# Antibody Fv design against an Alteromonas DUF3718 domain-containing protein

This site on the DUF3718 domain-containing protein from Alteromonas mixes two kinds of chemistry. Exposed hydrophobic side chains lie among acidic and basic ones on a mostly helical surface, so a binder must cover the former without burying the latter unpaired. The structures here are computed rather than measured, and every effect on binding is a prediction drawn from them.

Target sequence: MNYFKLAGVIAALSVSSQIKAQDIQFVAADNSQETKLCVSAVNNELDTMKGQLFRMGMGDAVRRNVNRITCNDMSVAKFAHKYRAQDTFVYLNNRSAYGNKAKPSVTINDLAQTNSSDEPIIVYVSSAR

Starting Fv: VH: QVQLQESGPGLVKPSETLSLTCTVSGFISDPDLWHWVRQAPGKGLEWLGVIVANGITKYNTPFTSRLTISVDTSKNQFSLKLSSVTAADTAVYYCARGIAPYFDHWGQGTLVTVSS VL: EIVLTQSPDFQSVTPKEKVTITCRASQSVDTDLHWYQQKPDQSPKLLIKHASTLLSGIPSRFSGSGSGTDFTLTINSLEAEDAATYYCQQWDSGPLTFGQGTKLEIK

Folding the sequences together gives this model.
């Protein structure tokens, strides 16, 4: 236990710090339009995600789809937030109903720590509705 | 780098159908959006409609009764038909592409004149 | 339908001056506001996407700002080749719409 290293991180806190190792691969569980939305959202692909949302209702159902579709049992906004897809999160959250919103947050406990440094974590992405 | 080229007759008689084709140097595929925009001489840009690779469309409200946009992915083409034209439909017609609903690539435009 | 109103309709400007063009949306479009340049007898060209993101190959004298309903395109130190008509464009709901255009001429 290296409490000096942990204490050093905490003691340097006065501003938000991003200590993150991005070692996650997101794999679509199917080819549905809803799953494509989920994958583009979590990969922080804002332009791709907006295009996907537009085509799912040709511009008339963006807010409805943001609120009806779930990604791994979360709203699309919460899913993007969980994996720190900041650009897509802001877009989605602003269009989400109250129960589907996540509050922006910064947390030191959100350390990117792995026991297997050379292997990516694979997250399968599935959608419902 | 995608390139777009409009083609079709430059002169159309009133009451007939204006027909244009856009040929794409890449592939017409997801997630791309394929648009028609026009510009009457000396006037601003007017969005006509959009199509995606699977054939789903959206048309601007004034054109819903007269406009048909179609796609042939095997030829990498999408097309415009505007029926019952009048002199007010005289314009430069552009095809355009974007991933989100903005236009990052434009064709060179083709002038279509509606005249007897 | 979201109406985009640009100001001014026309401006005659001297090279090296700063130029500001505005676009006001009839309702919030968040940051889904894009700017195009159209030189005479040419196709429009995308300059700025998402209110403030400058496209690759566009000179750094161009910048964009704003969110919600009020947006600005700025040209710092205008050059002769910047004589063109500028359009804003949105998609947030309903049909895609353009502003009416702002024509810049060089004195």
């Amino acid at each position: 236990m290296n409490y000096f290293k942990l204490a050093g991180v905490i003691a340097a806190l006065s501003v938000s710090s991003q200590i993150k190792a991005q070692d996650i691969q997101f794999v679509a569980a199917d080819n549905s339009q809803e799953t494509k939305l989920c994958v583009s959202a979590v990969n922080n692909e804002l332009d791709t995600m907006k295009g996907q949302l537009f085509r799912m209702g040709m511009g008339d159902a963006v807010r409805r789809n943001v609120n009806r579709i779930t990604c791994n049992d979360m709203s699309v906004a919460k899913f993007a937030h969980k994996y720190r897809a900041q650009d897509t999160f802001v877009y989605l959250n602003n269009r989400s109903a109250y129960g589907n919103k996540a509050k922006p947050s910064v947390t030191i406990n959100d350390l990117a720590q792995t026991n297997s440094s050379d292997e990516p974590i694979i997250v399968y992405v599935s959608s419902a509705r | 780098q995608v390139q777009l080229q409009e083609s079709g007759p430059g002169l159309v008689k009133p009451s007939e159908t204006l027909s244009l084709t856009c040929t794409v140097s890449g592939f017409i595929s997801d997630p791309d959006l394929w648009h028609w925009v026009r510009q009457a001489p000396g006037k601003g840009l007017e969005w006509l409609g959009v199509i995606v690779a699977n054939g789903i469309t959206k048309y601007n409200t004034p054109f819903t009764s007269r406009l048909t946009i179609s796609v042939d992915t095997s030829k990498n083409q999408f097309s415009l038909k505007l029926s019952s034209v009048t002199a007010a439909d005289t314009a430069v017609y552009y095809c355009a592409r974007g991933i989100a609903p903005y236009f990052d690539h434009w064709g060179q435009g083709t002038l279509v004149t509606v005249s007897s | 339908e979201i109406v985009l109103t640009q100001s001014p309709d026309f401006q005659s400007v001297t090279p090296k001056e700063k130029v500001t063009i505005t676009c006001r949306a009839s309702q919030s479009v968040d940051t889904d506001l894009h700017w195009y340049q159209q030189k005479p007898d040419q196709s429009p060209k995308l300059l700025i996407k998402h209110a403030s993101t400058l496209l690759s190959g566009i000179p750094s004298r161009f910048s964009g700002s704003g969110s919600g309903t009020d947006f600005t395109l700025t040209i710092n130190s205008l050059e002769a080749e910047d004589a063109a008509t500028y359009y804003c464009q949105q998609w947030d709901s309903g049909p895609l719409t353009f502003g009416q255009g702002t024509k810049l001429e060089i004195k």

Numbering is sequential along each chain and follows no antibody scheme. Binder residues are marked heavy-chain or light-chain, and unmarked residues belong to the target. Each candidate is compared with the template, the best design so far, and its substitutions carry forward only if it becomes the new template.

1. When heavy-chain Y102G and light-chain G94F are introduced into the starting template, predicted binding weakens. The CDR-H3 tyrosine rests against D47 and hydrogen-bonds to it, while the CDR-L3 glycine only grazes G59 and D60. The candidate cannot be placed reliably on the target, and either the lost ring or the added bulk could be responsible.

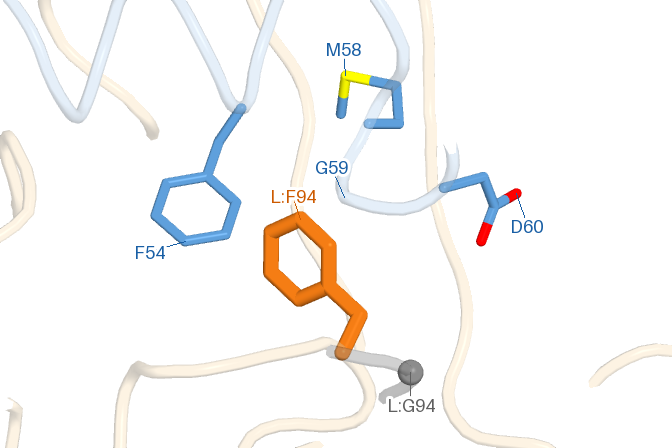
Light-chain G94F near F54, M58, G59 and D60, with the old residue in gray, the new in orange and target residues in blue. Each close-up shows one of several predicted models, with close polar atoms joined by dashes; the text follows the consensus of the predictions, so the two can differ.

2. With heavy-chain Y102P alone, the binder is expected to engage the target less readily. Proline offers neither the ring nor the hydroxyl that tyrosine presents to D47, and it also constrains the CDR-H3 backbone. Either could matter, but no dependable model of the complex emerges.

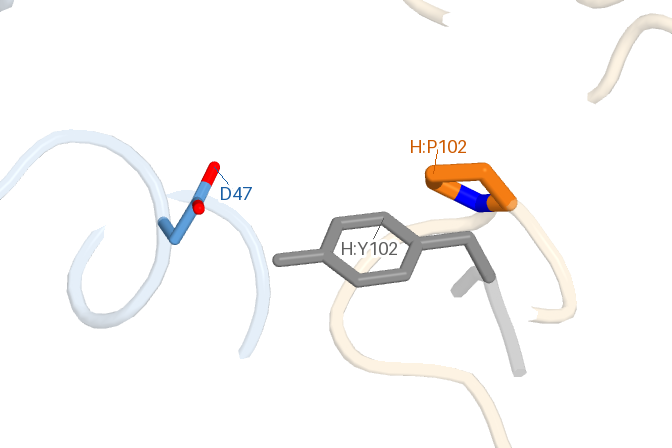
Heavy-chain Y102P beside D47.

3. Heavy-chain V52A together with light-chain W91F makes no appreciable difference to predicted complex formation. The smaller side chains keep the same partners, with alanine against R55 in CDR-H2 and phenylalanine against F54 in CDR-L3. A salt bridge from heavy-chain D30 to K36 disappears, which suggests that it is dispensable. The template stays as it is.

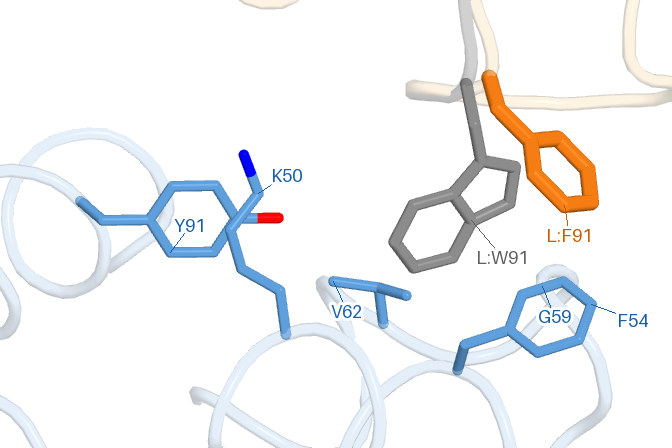
Light-chain W91F among K50, F54, G59, V62 and Y91.

4. For the light-chain K49G candidate, modelled binding deteriorates sharply. This lysine belongs to the framework, yet it forms a salt bridge with D47, which glycine cannot do. The candidate's placement is uncertain, so the missing charge pair is a plausible cause rather than a demonstrated one.

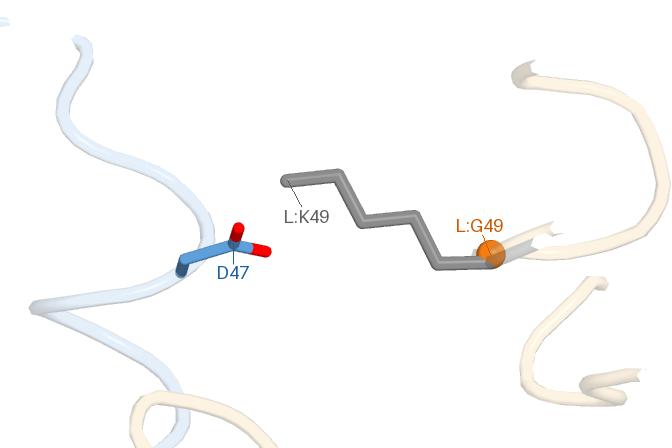
Light-chain K49G near D47, with the candidate laid onto the template's pose.

5. Introducing heavy-chain N54W leaves predicted binding essentially unchanged. The CDR-H2 asparagine only brushes R55, whereas tryptophan lies against it. Aromatic rings often pair well with arginine, but the added contact brings no evident benefit here and the substitution is not kept.

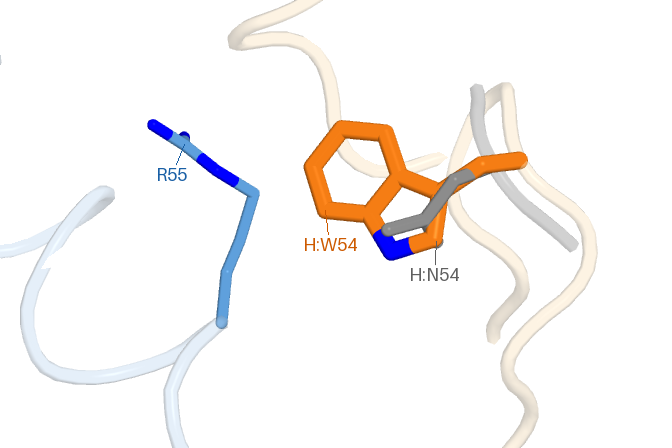
Heavy-chain N54W beside R55.

6. Carrying heavy-chain I56K, the binder is predicted to bind more readily, and this candidate becomes the template. Both side chains rest on M58 from CDR-H2, while heavy-chain P101 loses its contact with F54. These contacts do not explain the gain. Lysine may suit a partly exposed position because its hydrocarbon stem can meet methionine while its charge stays in water.

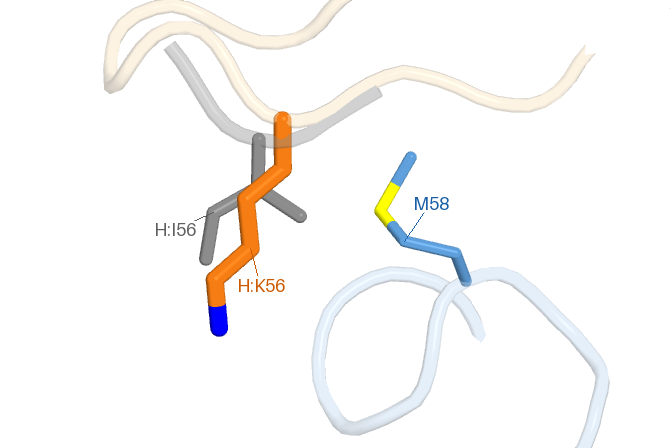
Heavy-chain I56K beside M58.

7. Heavy-chain V52Y brings a large loss in computed complex formation. In the current template this CDR-H2 valine fits against R55 and M58, and with tyrosine no trustworthy binding arrangement is found. Since alanine is tolerated in candidate 3, the likely problem is too little room for a ring.

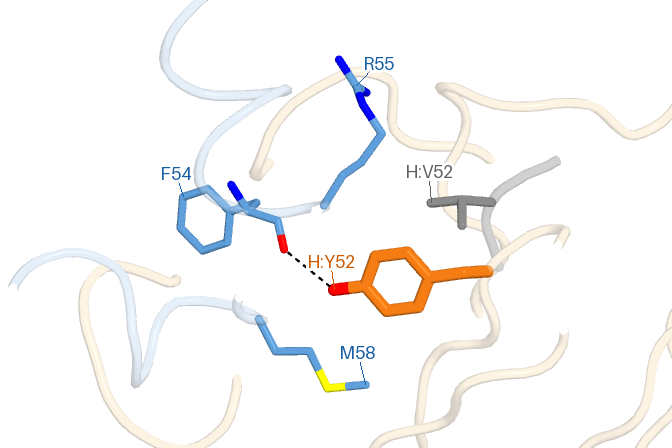
Heavy-chain V52Y near F54, R55 and M58.

8. For the heavy-chain L33D candidate, predicted binding falls steeply. The CDR-H1 leucine covers F54 and R55. Aspartate exchanges that packing for a salt bridge to R55, and heavy-chain A100 loses contact with D47. The new ion pair apparently cannot repay the cost of removing hydrophobic cover and placing a carboxylate near a phenyl ring.

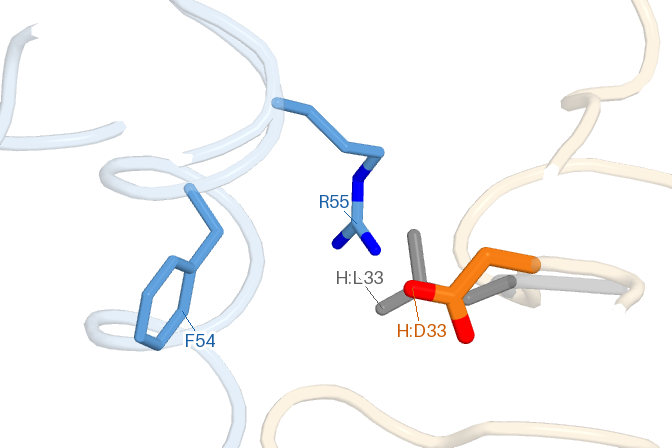
Heavy-chain L33D beside F54 and R55.

9. When heavy-chain P31E is introduced, predicted binding improves, and the substitution joins the template. This CDR-H1 position makes a backbone hydrogen bond to R55 both before and after, so direct contacts leave the gain unexplained. Release of proline's backbone constraint or longer-range attraction to the arginine may contribute.

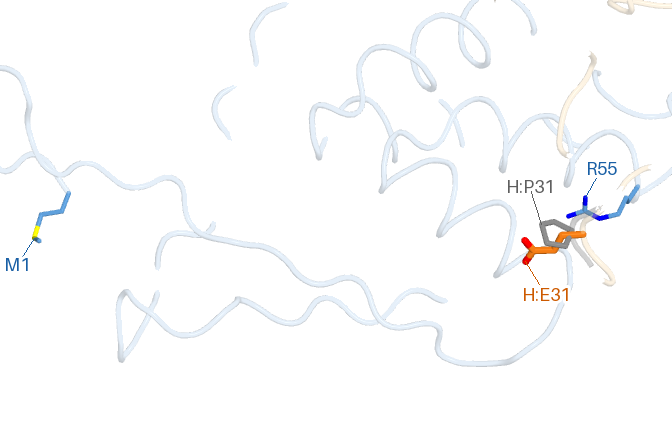
Heavy-chain P31E with M1 and R55.

10. With heavy-chain V50F, the binder is expected to bind far less readily. The CDR-H2 valine sits against F54, but phenylalanine meets M58 instead, and heavy-chain L33 also comes away from F54. The larger side chain seems to disrupt the close fit around the target's ring.

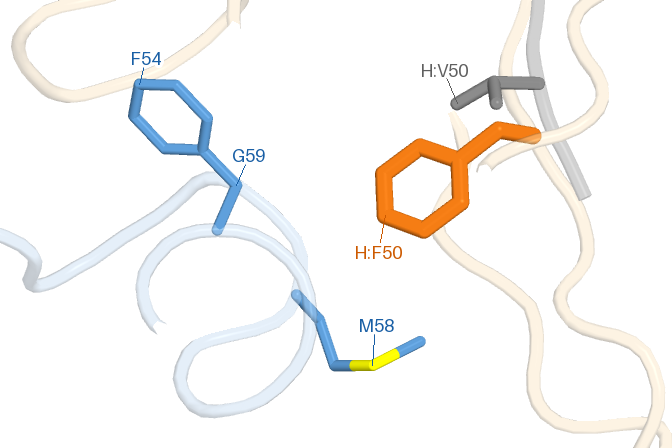
Heavy-chain V50F near F54, M58 and G59.

11. The modelled consequence of light-chain H50K is a large loss of binding. The CDR-L2 histidine lies against L46 and K50 and hydrogen-bonds to D47. Lysine instead leans on D47 and forms a salt bridge with it, while light-chain K49 loses its own bridge and heavy-chain Y102 its packing there. The added cation appears to displace existing partners of an already well-served acid.

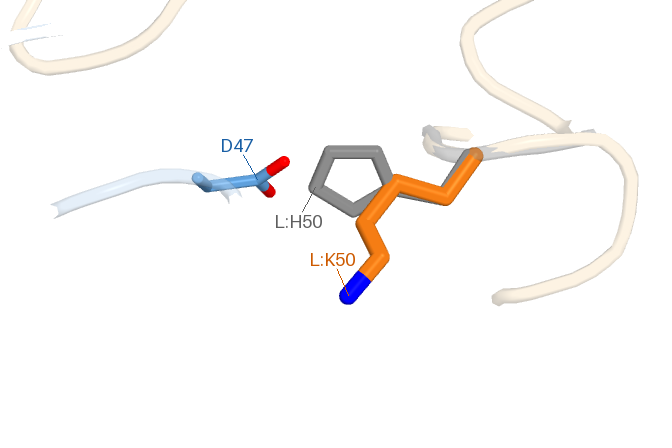
Light-chain H50K near D47, with the previous binder laid onto the new pose.

12. For the candidate combining heavy-chain T57M and light-chain D30Y, predicted binding improves, and both enter the template. In CDR-L1, tyrosine gives up aspartate's salt bridge to R95, lies along N94 and R95, and hydrogen-bonds to the N94 backbone. Light-chain D32 gains packing against Y91, and light-chain D92 gains a salt bridge to R63. The CDR-H2 position scarcely reaches M58 as either threonine or methionine. The contact changes cluster around the tyrosine, but neither substitution is tested alone, so the credit belongs to the pair.

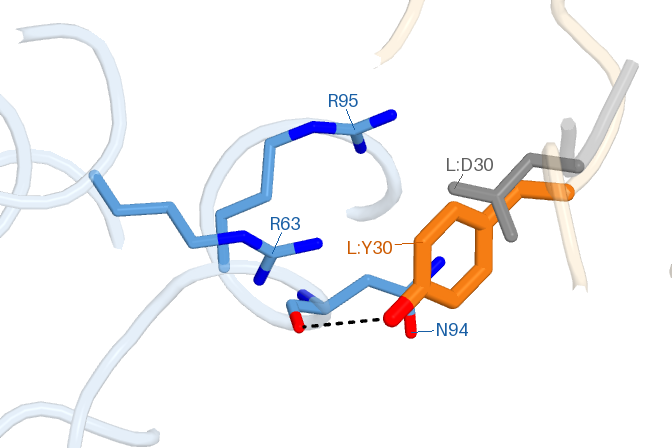
Light-chain D30Y with R63, N94 and R95.

13. Introducing heavy-chain P101G and Y102G greatly weakens predicted binding. In the template, the proline contacts K50 and the tyrosine holds D47 by packing and a hydrogen bond. The first glycine merely skims D47, and the second makes no lasting contact. Heavy-chain A100 shifts from D47 to K50, gaining a backbone hydrogen bond, while light-chain D32 leaves Y91. Lost side-chain contacts and a more flexible CDR-H3 probably outweigh the new bond.

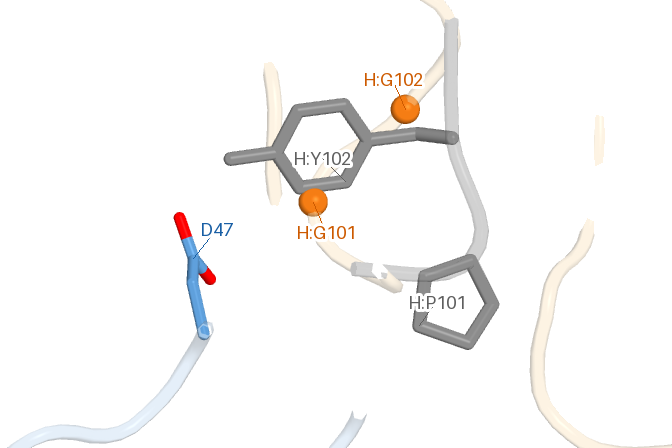
Heavy-chain P101G and Y102G near D47, with the previous binder laid onto the new pose.

14. Given heavy-chain E31Q and K56F, the binder is predicted to bind less readily. Glutamine keeps the backbone hydrogen bond to R55, phenylalanine keeps the packing against M58, and heavy-chain V50 gains a contact with M58. Nothing in these contacts accounts for the decline. Both substitutions remove a charge, which may matter, but their effects cannot be separated.

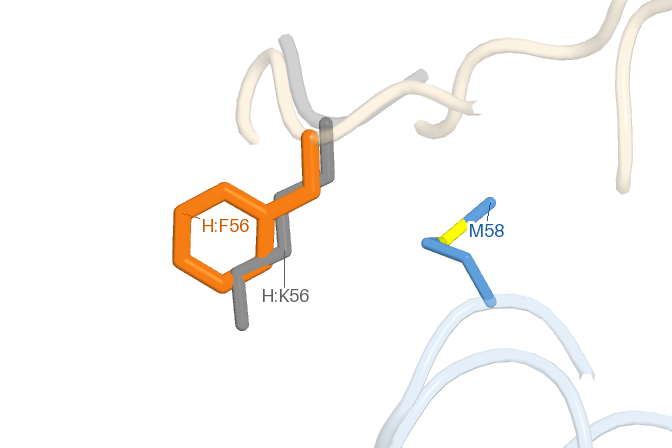
Heavy-chain K56F beside M58.

15. For the light-chain D32E candidate, computed binding deteriorates. The CDR-L1 aspartate forms salt bridges with both K50 and R95 while touching Y91. Glutamate retains K50 and Y91 but loses R95. The charge is the same, so the extra methylene probably moves the carboxylate away from the spot where it can serve both partners.

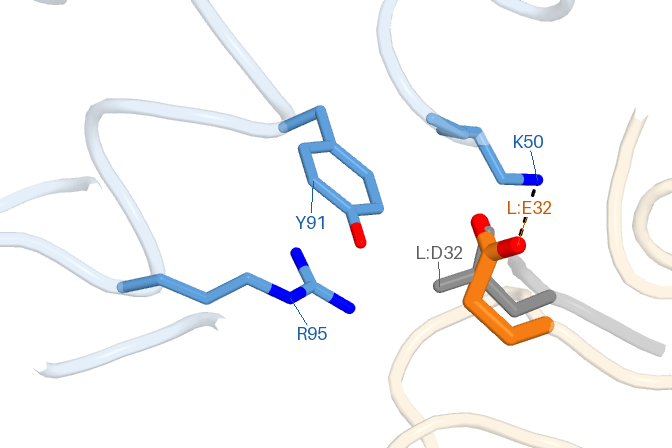
Light-chain D32E among K50, Y91 and R95.

The best design overall is candidate 12, which carries heavy-chain P31E, I56K and T57M with light-chain D30Y. It is predicted to bind far better than the starting Fv, and its interface is modelled with confidence.

Final Fv: VH: QVQLQESGPGLVKPSETLSLTCTVSGFISDEDLWHWVRQAPGKGLEWLGVIVANGKMKYNTPFTSRLTISVDTSKNQFSLKLSSVTAADTAVYYCARGIAPYFDHWGQGTLVTVSS VL: EIVLTQSPDFQSVTPKEKVTITCRASQSVYTDLHWYQQKPDQSPKLLIKHASTLLSGIPSRFSGSGSGTDFTLTINSLEAEDAATYYCQQWDSGPLTFGQGTKLEIK

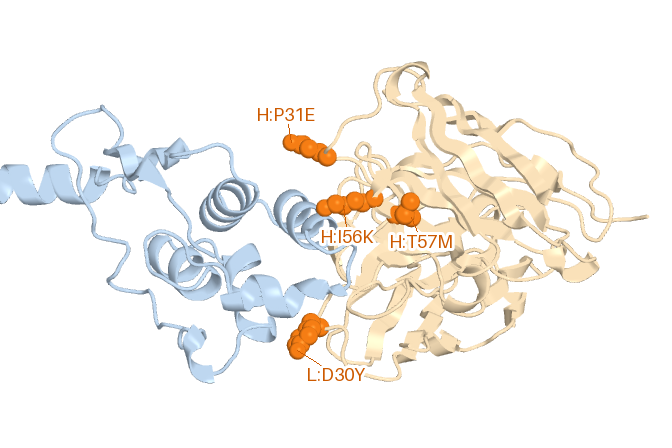
The whole final complex, with the target in pale blue, the binder in pale orange and side chains that differ from the start as orange spheres.

Over F54, R55 and M58, the predictions favor closely fitting nonpolar side chains: heavy-chain L33, V50 and V52, with an aromatic ring at light-chain position 91. Beside this patch they favor glutamate at heavy-chain position 31 and lysine at heavy-chain position 56, although neither forms a salt bridge with the target. Heavy-chain K58 pairs with D60, but its contribution is untested.

Around D47, the predictions favor keeping light-chain K49, light-chain H50 and heavy-chain Y102, which supply a positive charge and hydrogen-bonding rings. The basic residues K50, R63 and R95 are met by light-chain D32 and D92, with the shorter acid preferred at position 32. Light-chain Y30, favored in combination with heavy-chain M57, adds a ring along N94 and R95.

The changes to avoid, on these predictions, are aromatic bulk at heavy-chain positions 50 and 52, an acid at heavy-chain position 33, glycine or proline in place of D47's partners, and a competing lysine at light-chain position 50. A new salt bridge is a poor trade on this surface when it dislodges the packing and pairing already in place.